# Side-chain choices in a minibinder against a DUF2147 protein

A phenylalanine on a strand, just past a loop that carries another phenylalanine, was the landmark of this binding site. It belonged to the target, a DUF2147 domain-containing protein from Bacteroidota, and two helices of an 87-residue minibinder met around it. All structures and binding outcomes described here were computed, not measured.

Target sequence: MKNLKNVITVVFMTLFSITNYAQSQSEVAGDWVVGKQNTVIKIEQNDGIYCGTIISSDNPKAEIGKLMVKDLKVKKGKWKGKTYSPKRKEWYDAEFIPKENTLDVKIKVGFFSKTIEWVRK

Starting binder: SLPQLSRFNADALKLIYALLAEIARLFKPMMEQMEPFLSKEWQKQLYESLRQQAIDYFYDELRGNGVDISYEESSEIITDFLHMVFQ

Computed backbone of the complex, before any changes:
């Protein structure tokens, strides 16, 4: 009886700790591989607001240092920001969903939405 | 399949044309902003995903406004419409 209660308590505390640890490591900051030409966007914080810039790419037309993510912050428990479309030369609203090795970027235009996967470098 | 619009009354057609115009206006920017990620296979998958979303939106809006239309009919109309506009 006492050993079972202690095991249940330790398992619960261990599971809770693992969940919190995994959550803390699933943040939007980092170097993210985007698209099929190995473009790397570095997302980093400046005064509580995150932005993302191109730091490398196999695309010779990519502009190193170009701002590709802006105004990224938590709103009502969700990461909300904007992504840049080079072809459209416009910013689009997006939700960023950090996971351990991927960042899901859900882009919306009206009722249309599409989620793309950026991969942690 | 756009000929099958002739069975709808004037109020329904007004809504149908408004929804089609909205779908066309939004479809192109959505396809284009994904360009850095486009492979031939991925372009096809994106098109199919957006077509499905357009069908669902069209069907739900028409049904929610009392228009008697089936999902299959909505799918045919949207598929033919997108082919006409974006071929």
């Amino acid at each position: 009886m006492k050993n079972l209660k202690n095991v249940i308590t330790v398992v619960f505390m261990t599971l809770f700790s693992i969940t919190n640890y995994a959550q803390s490591q699933s943040e939007v900051a980092g170097d993210w591989v985007v698209g099929k030409q190995n473009t790397v966007i570095k997302i980093e914080q400046n005064d509580g607001i995150y932005c993302g810039t191109i730091i490398s790419s196999d695309n010779p037309k990519a502009e190193i240092g170009k701002l590709m993510v802006k105004d990224l912050k938590v709103k009502k428990g969700k990461w909300k920001g904007k992504t840049y479309s080079p072809k459209r030369k416009e910013w689009y609203d997006a939700e960023f969903i950090p996971k351990e090795n991927t960042l899901d970027v859900k882009i919306k235009v009206g009722f249309f939405s599409k989620t793309i996967e950026w991969v942690r470098k | 399949s756009l000929p099958q619009l002739s069975r709808f009354n004037a109020d329904a057609l007004k809504l149908i044309y408004a929804l089609l115009a909205e779908i066309a206006r939004l479809f192109k920017p959505m396809m284009e902003q994904m360009e850095p990620f486009l492979s031939k296979e991925w372009q096809k998958q994106l098109y199919e995903s957006l077509r499905q979303q357009a069908i669902d939106y069209f069907y739900d809006e028409l049904r929610g406004n009392g228009v008697d239309i089936s999902y299959e009919e909505s799918s045919e109309i949207i598929t033919d419409f997108l082919h006409m506009v974006f071929q």

That landmark, target F112, touched binder L26, F27 and M30 from helix 1 and L50, Q53 and A54 from helix 2. Helix 1 also reached the target's hydrophobic V34, I107 and I116 and its basic K87 and R88. The starting binder was the first running best.

## 1. E32N

The substitution E32N, in helix 1, was predicted to be damaging. Binder E32 had rested against target K87 and R88, forming a salt bridge with R88. With asparagine, the binder could not be placed reliably, so there were no new contacts to inspect. Losing both charge and reach may have been the cause. The starting binder was retained.

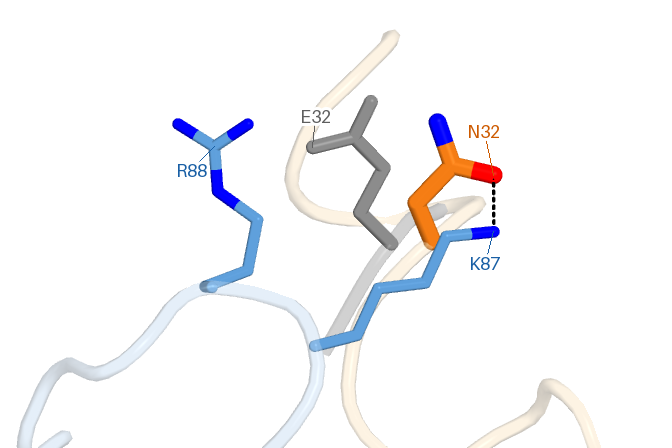
E32N beside target K87 and R88, with the old side chain in gray, the new one in orange and target residues in blue. In every panel, a dashed line is a polar contact in that particular model; the text follows the consensus of the predictions, so the two can differ.

## 2. Q33V

The candidate carrying Q33V was predicted to bind far more tightly. Glutamine at this helix 1 position had touched target S85, Y92 and I107, and valine kept the Y92 contact. Elsewhere, binder M34 gained target I107, while binder W42 lost target I116. A compact, nonpolar side chain probably suited this largely hydrophobic spot better than a flexible amide. The candidate became the running best.

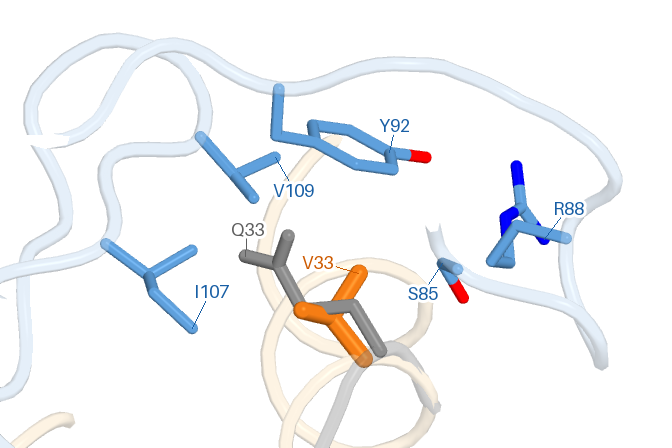
Q33V among target S85, R88, Y92, I107 and V109.

## 3. A54I

In helix 2, A54I was expected to hurt badly. The alanine had sat against target F112, and the isoleucine candidate gave no trustworthy complex. Alanine fits where little else can, so a larger, branched side chain may have crowded the packing around the ring. A54 stayed.

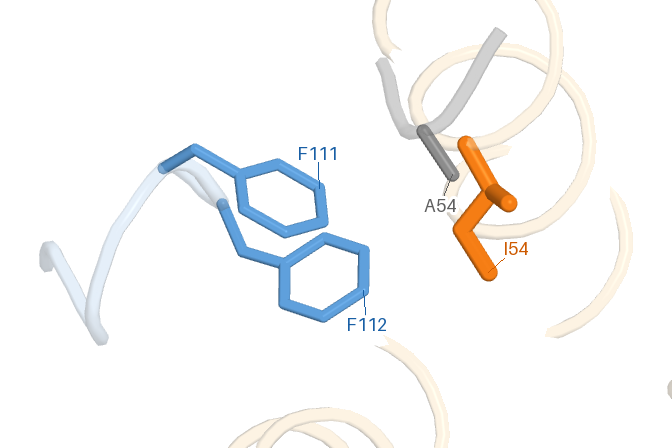
A54I next to target F111 and F112.

## 4. F27D

The predicted effect of F27D was strongly negative. Binder F27, in helix 1, had also leaned on target F112, and no dependable arrangement emerged with aspartate. Replacing an aromatic ring with a short carboxylate likely removed hydrophobic packing and put a charge where it was costly to bury. The substitution was dropped.

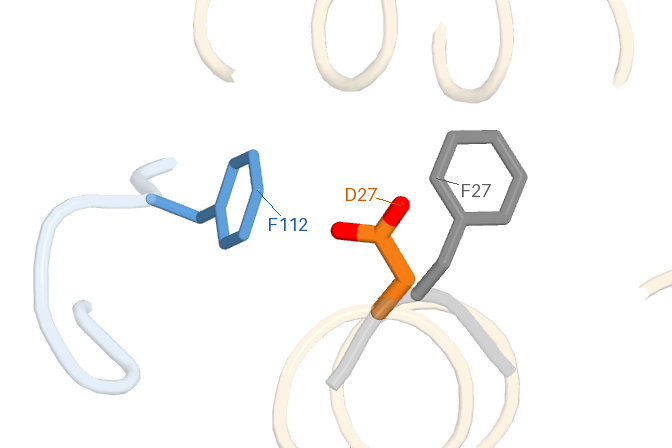
F27D next to target F112.

## 5. F37Y

F37Y, at the end of helix 1, was predicted to be advantageous. Phenylalanine had covered target V34 and I116; tyrosine kept both and added I107. No hydrogen bond appeared for the new hydroxyl, so the benefit plausibly came from the ring covering the hydrophobic patch more fully. The running best now carried Q33V and F37Y.

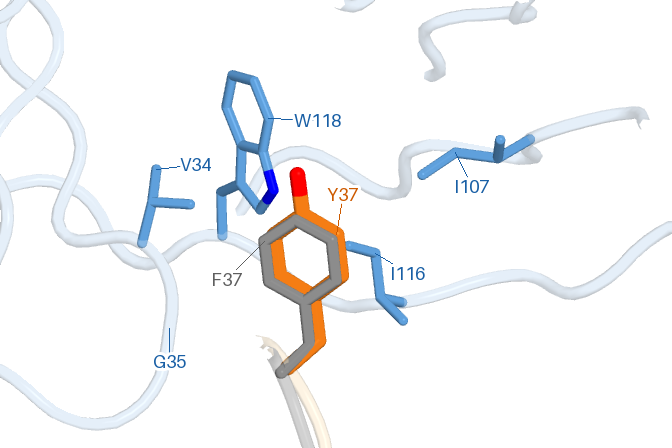
F37Y with target V34, G35, I107, I116 and W118.

## 6. S39D

The loop substitution S39D was predicted to be tolerated, with no clear gain. Serine only grazed target K36, and so did aspartate. Although the new charge complemented the lysine, no salt bridge formed, which may explain the flat result. The running best kept S39.

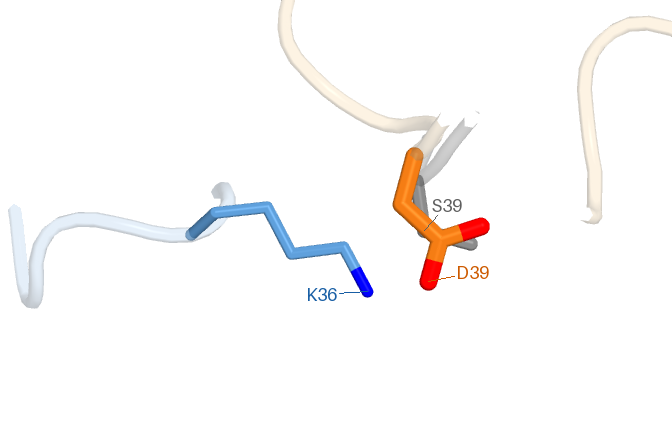
S39D near target K36.

## 7. Y37A

With Y37A, the binder was predicted to bind much more weakly. Tyrosine had spanned target V34, I107 and I116, whereas alanine made no lasting contact. The interface also shifted: binder M30 and V33 gained backbone hydrogen bonds to target K114, but binder L26, V33 and M34 lost their packing against target G110, V109 and K114, respectively. The ring seemed to anchor this end of helix 1, and it was retained.

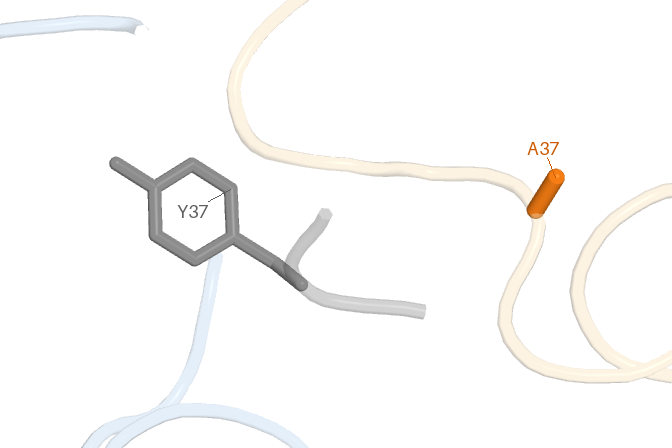
Y37A, with the old binder laid onto the new pose and no target residue close enough to be drawn.

## 8. K14E

Reversing a charge in helix 1 with K14E had an essentially neutral predicted effect. Neither lysine nor glutamate engaged the target steadily. The position probably lay too far from the site's basic residues for its charge to matter, and the substitution was not carried forward.

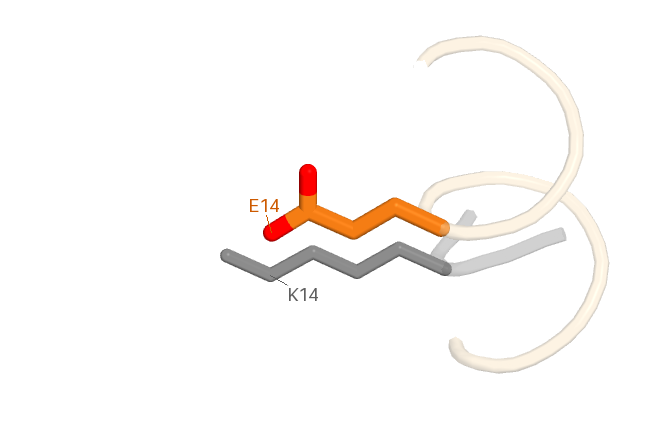
K14E, with no target residue near enough to be drawn.

## 9. E32Q

The E32Q candidate was predicted to bind about as well as the running best. Glutamine stayed against target K87 and R88, and a hydrogen bond to R88 replaced the salt bridge. A formal charge therefore seemed dispensable when the side chain was long enough to reach the arginine, as the shorter asparagine may not have been. E32 remained.

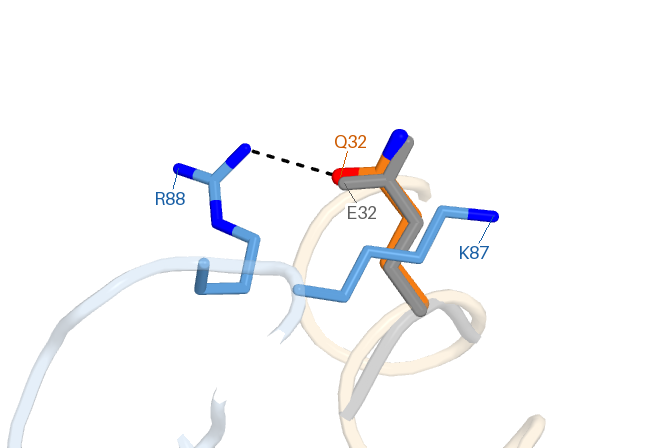
E32Q beside target K87 and R88.

## 10. E32D

Shortening the same residue with E32D was expected neither to help nor to hurt. Aspartate formed salt bridges with target K87 and R88, where glutamate had bridged only to R88. Binder V33 gained target I107, but binder K28 came close to the like-charged target K87, perhaps offsetting any benefit.

Taken together, the variants suggested that position 32 needed either a negative charge or sufficient length, and asparagine had neither. The running best kept glutamate.

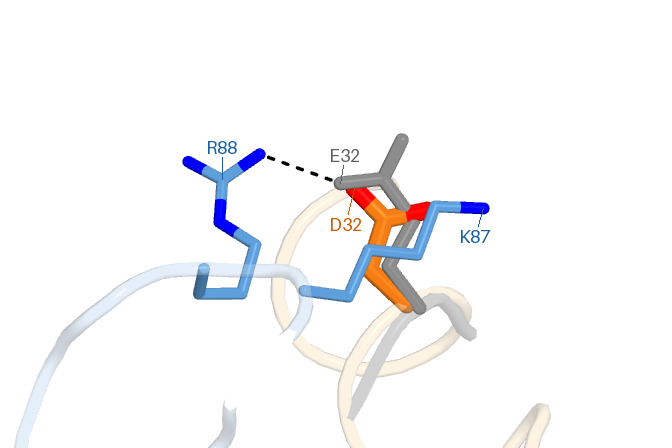
E32D beside target K87 and R88.

## 11. V33I

V33I was predicted to make binding worse. In the running best, valine touched target Y92 and V109; isoleucine touched Y92 and I107 instead. Binder Y37 lost target I107 and gained G35, and binder L26 lost target G110. The extra carbon may have nudged the tyrosine off part of its patch. Valine was kept.

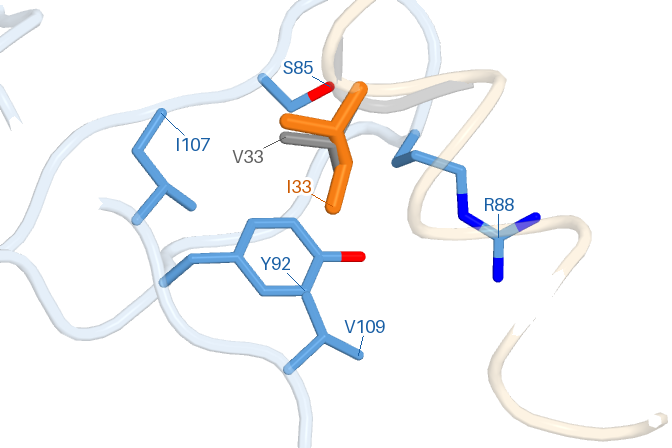
V33I among target S85, R88, Y92, I107 and V109.

## 12. E22S

Predicted binding was little changed by E22S in helix 1. Glutamate had only brushed target F111, and serine had no persistent contact at all. Such a marginal interaction apparently cost little to remove. The running best stood.

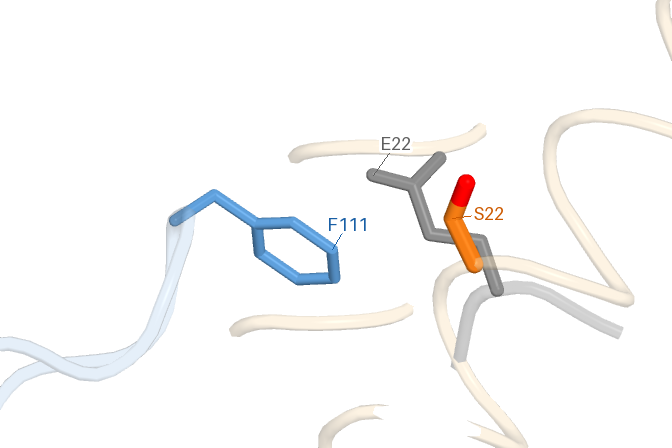
E22S near target F111.

## 13. V33Y

V33Y was predicted to be severely damaging. In place of valine's contacts with target Y92 and V109, tyrosine hydrogen-bonded to T83 and pressed against T83, S85, Y92, I107 and I116. Amid other shifts, however, binder P29, M34 and Y37 lost target R88, K114 and V34, respectively. The bulky ring probably made its own contacts at its neighbours' expense, a reminder to judge a side chain by the whole interface. V33 stayed.

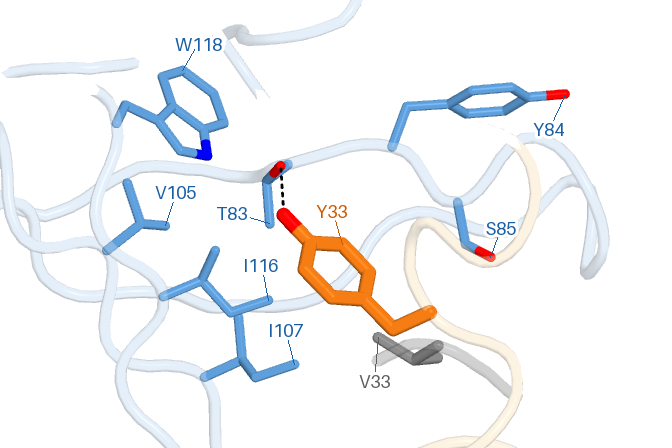
V33Y with target T83, Y84, S85, V105, I107, I116 and W118.

## 14. Y37E

The Y37E candidate was predicted to bind far worse. Glutamate gave up the ring's contacts with target V34, I107 and I116 and only skimmed K36. Binder L38 also lost its backbone hydrogen bond to target K36, and binder V33 moved from target V109 to I107. As with alanine, uncovering the hydrophobic patch was the likely cost, and the nearby lysine did not appear to compensate. Y37 was kept.

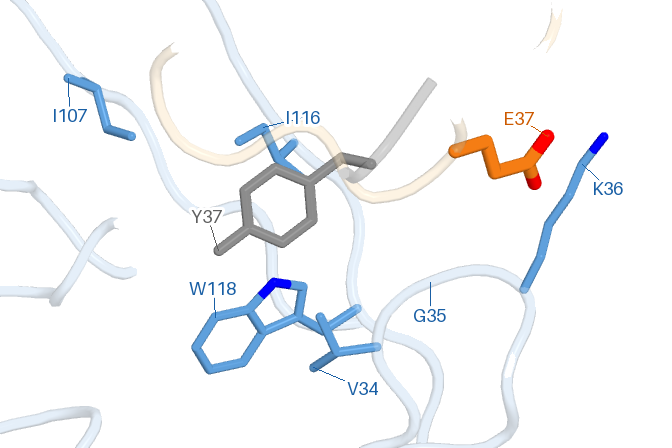
Y37E with target V34, G35, K36, I107, I116 and W118.

## 15. Q53S

In helix 2, Q53S was predicted to be tolerated. Serine still touched target F112 but lost glutamine's hydrogen bond to the backbone of target S113. Other contacts shifted both ways, with binder E35 gaining target K87 and binder Y37 losing target I107, for example. The hydrogen bond was either worth little or balanced by these changes. With no clear gain, Q53 remained.

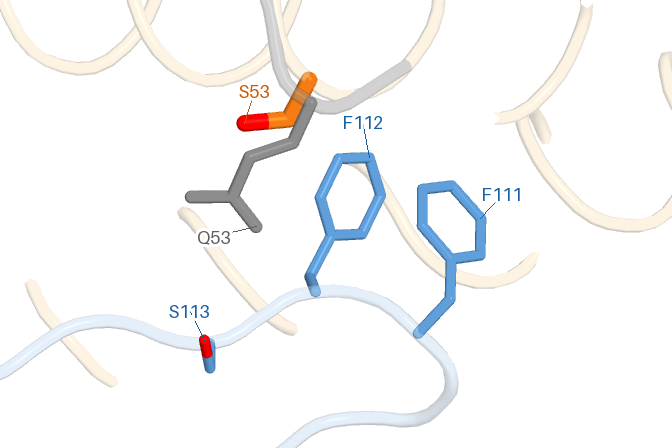
Q53S beside target F111, F112 and S113.

## 16. E22V

E22V made no appreciable difference to predicted binding. Valine settled against target F111, which glutamate had scarcely reached. Pairing a nonpolar side chain with an aromatic ring is usually sound chemistry, and the contacts did not explain the lack of benefit. The substitution was left out.

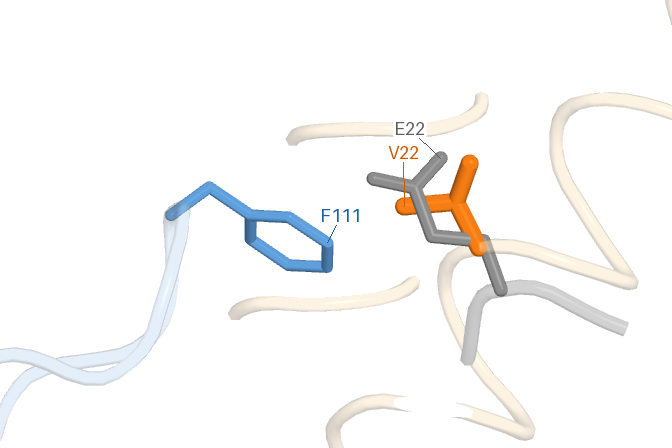
E22V near target F111.

## 17. W42E

W42E, in helix 2, was expected to help. The tryptophan had lost target I116 when Q33V was introduced and had no stable partner on the target in the running best. Glutamate formed a salt bridge with target K36, although binder L38 lost its backbone hydrogen bond to that lysine. Unlike the acids at binder positions 39 and 37, this one paired with K36, which probably accounted for the gain. The candidate became the running best.

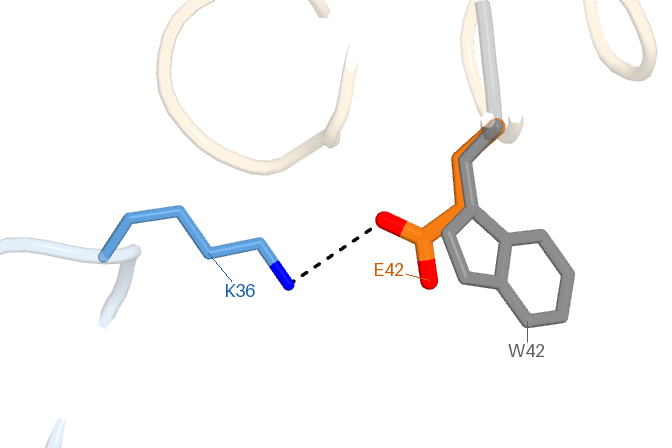
W42E beside target K36.

## The overall best and what the target wanted

The overall best combined Q33V, F37Y and W42E. It was predicted to bind far better than the starting binder, and its interface was modelled with confidence.

Final binder: SLPQLSRFNADALKLIYALLAEIARLFKPMMEVMEPYLSKEEQKQLYESLRQQAIDYFYDELRGNGVDISYEESSEIITDFLHMVFQ

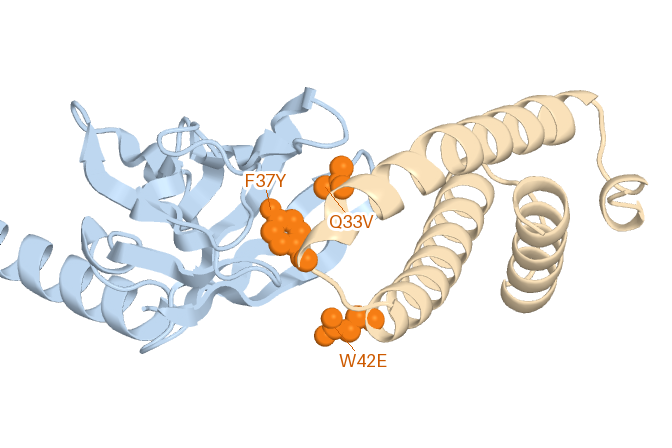
The final complex, with the target in pale blue, the binder in pale orange and the side chains changed by Q33V, F37Y and W42E as orange spheres.

The predictions favored a close-fitting hydrophobic surface around target F112, with an aromatic ring at binder position 27 and a small alanine at 54. Further along helix 1, they favored a compact valine at 33 against target Y92 and V109, and an aromatic residue at 37, preferably tyrosine, across target V34, I107 and I116. At the basic loops, they favored glutamate at binder position 42 for target K36, and glutamate, aspartate or glutamine at 32 for target K87 and R88.

Binder positions 14, 22, 39 and 53 were indifferent to the substitutions tried. The predictions argued against extra bulk at 33 or 54, a return to glutamine at 33, asparagine at 32, and trading the ring at 27 or 37 for a small or acidic side chain.